# A nanobody against a bacterial transcriptional regulator, variant by variant

The starting design is a 123-residue nanobody, modelled against a largely helical face of a helix-turn-helix (HTH) transcriptional regulator from Bacillaceae.

Target sequence, possibly one domain of the protein: MAIDSKRLKQLRKEQKLTQEQLGRLINVTKVSISGYENGNRTPDTDTINRIADVFGVTTDYLFGRTDRRKPAFLYEPDLTENEEQLLREHLQTLRKNK

Starting binder: DVQLVESGGGLVQPGGSLRLSCAASGFTISSYTTGWFRQAPGKEREFIGAIWNNGDTTFYAISEKGRFTISRDNSKNTLYLQMNSLRPEDTAVYYCAKILLIAAIVRGEADYWGQGTLVTVSS

Numbering runs sequentially along each chain and follows no antibody scheme. The binder's CDR3 loop lays L101, I102, A103, I105 and V106 across a hydrophobic patch formed by target L17, L25, V54 and F55, while R107 hydrogen-bonds to target Q15. From CDR2, W52 and F59 also lean on target L25. Off to the side, binder Y32, K98 and L100 meet target E76.

Each design is ranked against the best so far, called the reference. All structures and binding changes are computed predictions, unconfirmed by measurement.

## Design 1: T28G + S31A + W52I + I102M

At first pass, these mutations seem to hurt predicted binding badly. Binder W52 and I102 both rest on target V54 in the reference, while T28 and S31 contribute little contact. Disturbed packing is plausible, but the variant has no reliable pose, and no single mutation can be blamed.

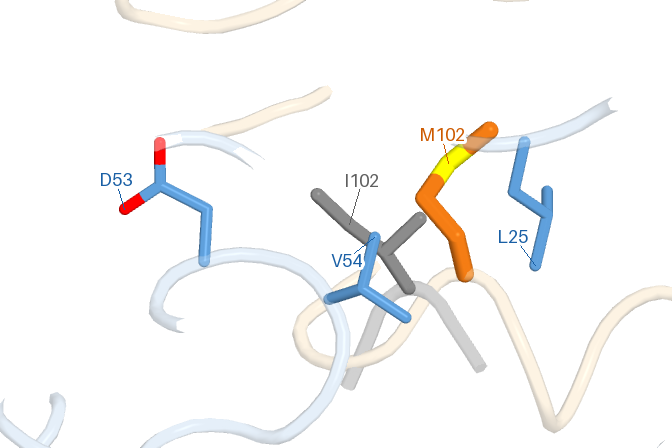
I102M laid onto the reference pose near target L25, D53 and V54, with the old side chain gray, the new one orange and target residues blue. Throughout, dashed lines are the polar contacts of just the one model drawn; some don't hold up in repeat predictions, and the text doesn't count them.

## Design 2: L101G

If L101G is introduced, binding is expected to weaken sharply. The leucine sits against target F55, and without it the model finds no convincing placement. Glycine probably both removes hydrophobic contact and loosens CDR3.

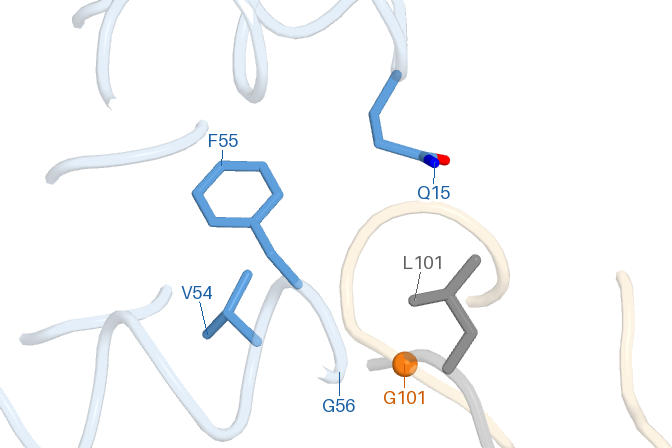
L101G laid onto the reference pose near target Q15, V54, F55 and G56.

## Design 3: F27Y + F59Y + K98S + L100I

Following these mutations, the binder is predicted to hold about as tightly as the reference. Y59 keeps the contacts with target R24 and L25, and binder position 27 stays out of the interface. The pose shifts, and target E76 loses both its salt bridge to K98 and its contact with L100, suggesting that these are dispensable.

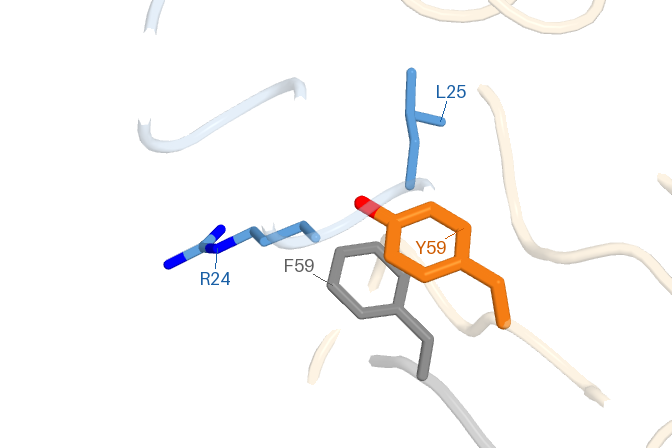
F59Y beside target R24 and L25.

## Design 4: F27Y + T28N + W52R + L100R

The way I see it, this set is a predicted gain, and it becomes the reference. Where W52 lay against target L25, R50 and V54, R52 hydrogen-bonds to the target L25 backbone and still touches target R50, despite their like charges. R100 trades leucine's contact with target E76 for a salt bridge to target E81, though it nears the positive target K70.

Binder positions 27 and 28 make no lasting contact before or after. As the pose shifts, I102 gains target L25 and V106 gains target Q21, while F59 leaves target R24 and I105 leaves target L25. This design alone cannot apportion the credit.

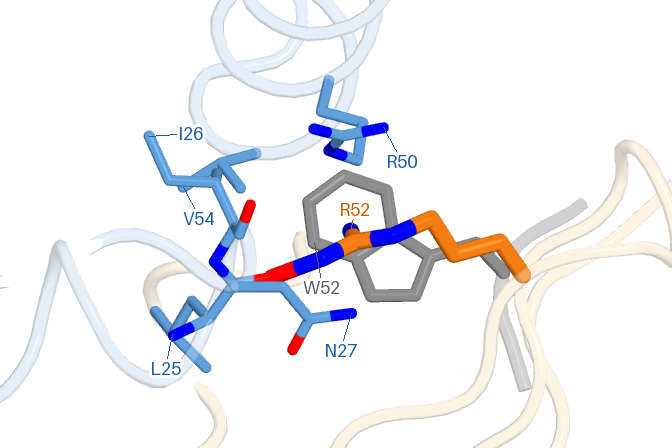
W52R near target L25, I26, N27, R50 and V54, with the old binder laid onto the new pose.

## Design 5: F59M

On a quick look, F59M seems neutral for predicted binding. Methionine only grazes target L25, where phenylalanine sat snugly. That leucine also loses binder I102 but gains V106, which may compensate.

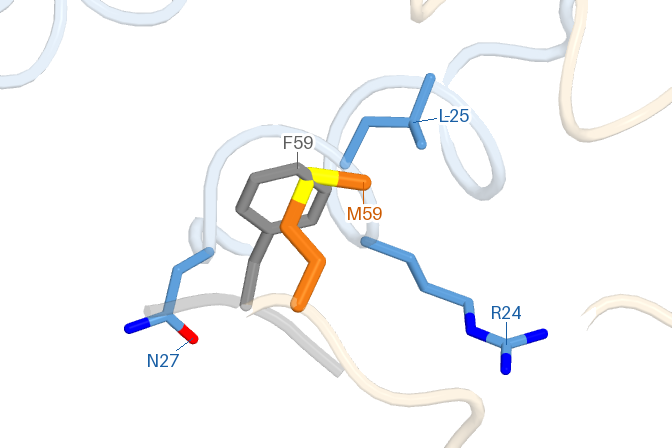
F59M beside target R24, L25 and N27.

## Design 6: N53Y + R100H + L101W + A103E

If these mutations go in, modelled binding weakens greatly, and no dependable pose emerges. In the reference, N53 skims target D53, R100 pairs with target E81, and L101 touches target F55. A103 nestles among target Q15, V54 and F55, sharing a backbone hydrogen bond with that valine. A charged glutamate or bulky tryptophan could disrupt this close fit, but neither is tested alone.

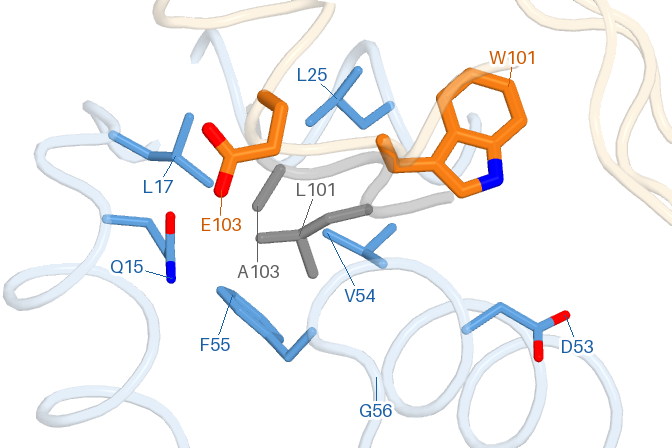
A103E and L101W laid onto the reference pose, with target residues including Q15, V54 and F55.

## Design 7: N53K

Following N53K, the binder is predicted to grip more tightly, and the mutation joins the reference. Asparagine only brushes target D53, whereas lysine forms a salt bridge with it in a shifted pose. Longer reach and a complementary charge likely explain the gain.

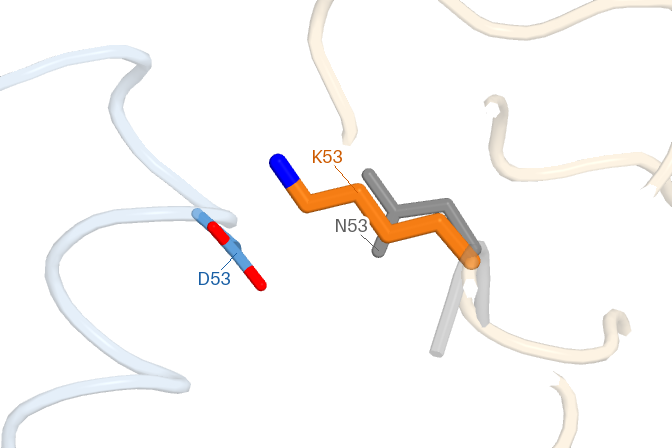
N53K beside target D53, with the old binder laid onto the new pose.

## Design 8: R52W

As I read it, R52W is a predicted loss. The pose moves, and tryptophan lies against target I26, R50, D53 and V54, but the hydrogen bond to the target L25 backbone disappears. That bond may be worth more than broad packing, and the reversal suggests that W52R contributes to design 4's gain.

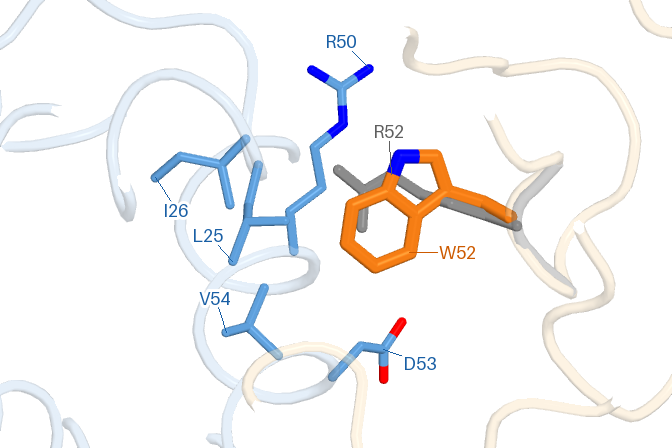
R52W near target L25, I26, R50, D53 and V54, with the old binder laid onto the new pose.

## Design 9: I105V

At first pass, I105V seems to help predicted binding, and it is carried forward. Isoleucine has no stable target contact in the reference, and valine only just reaches target L25 as the pose shifts. The smaller side chain may let CDR3 settle differently, but the contacts alone do not explain the gain.

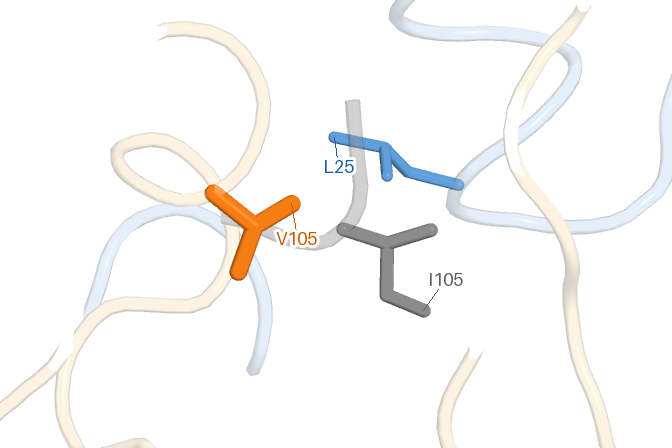
I105V beside target L25.

## Design 10: R100L

If R100L is introduced, binding is expected to stay about the same. In the current reference, R100 touches target E81 and forms a salt bridge with target E84, but also sits near target K70. Leucine merely brushes target D53. Losing attraction and repulsion together may even out.

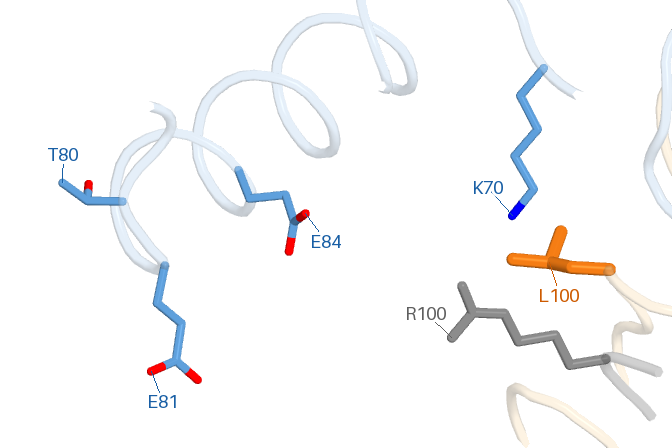
R100L near target K70, T80, E81 and E84.

## Design 11: R100S

Following R100S, predicted binding roughly matches the reference. Serine gives up the salt bridge to target E84 and finds no steady partner, so a large side chain appears unnecessary here.

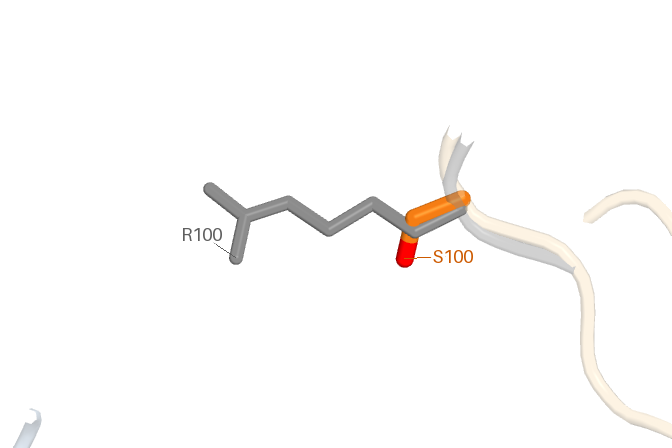
R100S with the old binder laid onto the new pose and no target residue close enough to draw.

## Design 12: T57I

To my eye, T57I is a non-event for predicted binding. Both side chains only skim target N27 and R50, so this CDR2 position probably offers little surface for a more hydrophobic residue to cover.

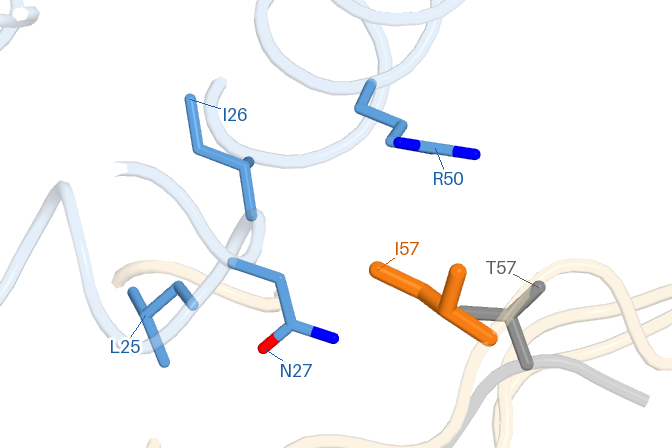
T57I near target L25, I26, N27 and R50.

## Design 13: N54T

On a quick look, N54T seems binding-neutral in the model. Threonine loses the faint contact between this CDR2 asparagine and target D53, which apparently contributes little.

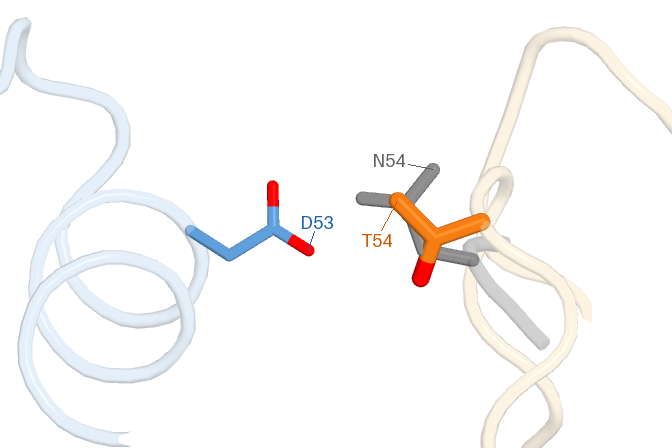
N54T beside target D53.

## Design 14: R100I

If R100I goes in, computed binding hardly changes. Isoleucine exchanges arginine's contacts with target E81 and E84 for a glancing touch on target D53, again suggesting little net benefit from the charge.

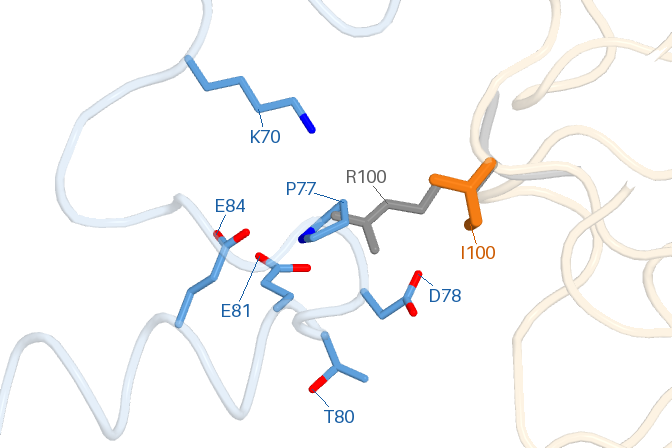
R100I with target residues including K70, E81 and E84.

## Design 15: N54Y

Following N54Y, the binder is expected to hold about as tightly as before. The pose shifts and the light touch on target D53 vanishes. Despite its size, the aromatic ring finds no consistent partner.

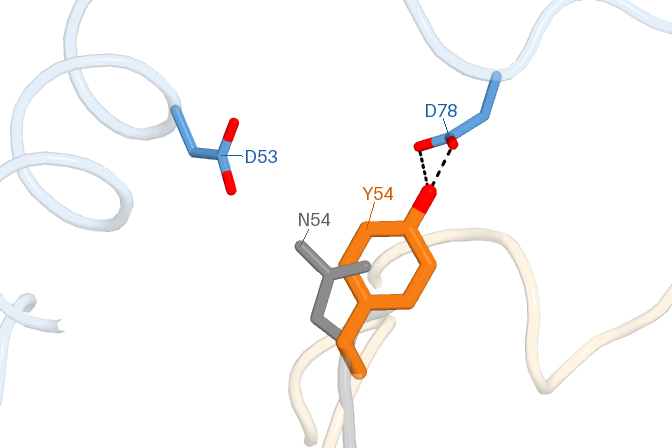
N54Y near target D53 and D78.

## Design 16: R52K

The way I see it, R52K is a loss for predicted binding. Lysine forms a salt bridge with target D53, and the shifted pose brings binder F59 onto target R50 and V54. Like tryptophan, however, lysine misses the hydrogen bond to the target L25 backbone. Arginine's reach and hydrogen-bonding geometry seem to matter beyond its charge.

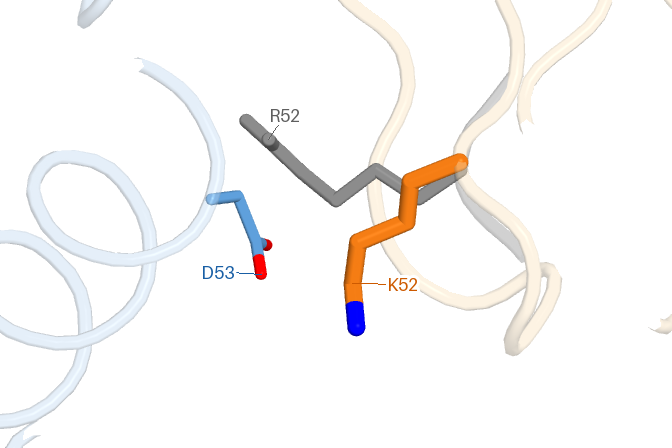
R52K beside target D53, with the old binder laid onto the new pose.

## Design 17: F59D

At first pass, F59D seems neutral for predicted binding. The pose shifts and aspartate abandons phenylalanine's contact with target L25. As with methionine, the ring appears optional.

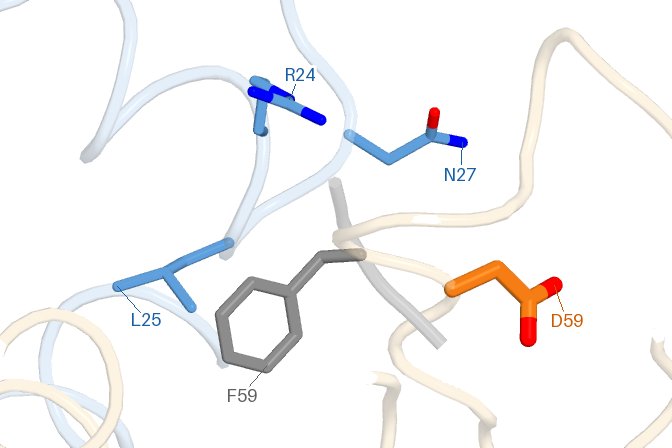
F59D near target R24, L25 and N27.

## The top-ranked design

Design 9 is the best overall, with predicted binding far better than the start. It carries F27Y + T28N + W52R + N53K + L100R + I105V, and its interface is modelled with confidence.

Final binder: DVQLVESGGGLVQPGGSLRLSCAASGYNISSYTTGWFRQAPGKEREFIGAIRKNGDTTFYAISEKGRFTISRDNSKNTLYLQMNSLRPEDTAVYYCAKIRLIAAVVRGEADYWGQGTLVTVSS

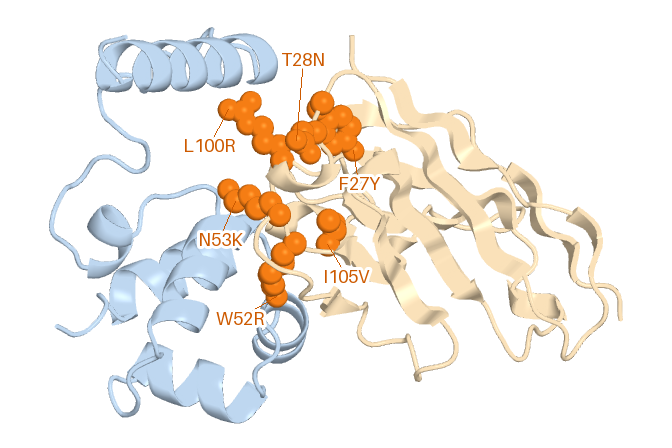
The whole final complex, with the target pale blue, the binder pale orange and side chains that differ from the start as orange spheres.

## What this target wants from a binder

The predictions favor a hydrophobic CDR3 over target L17, L25, V54 and F55. Binder L101, I102, A103 and V106 cover that patch, with I102 and A103 also hydrogen-bonding backbone to backbone with target V54. Of these, only L101 is tested alone, and it appears to need its nonpolar side chain. At binder position 105, valine is preferred to isoleucine.

In CDR2, the predictions favor arginine at 52, reaching the target L25 backbone, and lysine at 53, pairing with target D53. Further contacts go untested: R107 bonds to target Q15, I62 rests on target E20, Q21 and R24, and the binder backbone bonds to target N27 through T58 and to target R24 through Y60 and A61.

Binder positions 54, 57, 59 and 100 tolerate every single mutation tried, without predicted gain. The changes to avoid are glycine at 101, tryptophan or lysine at 52 and, less certainly, added bulk or charge at 101 and 103.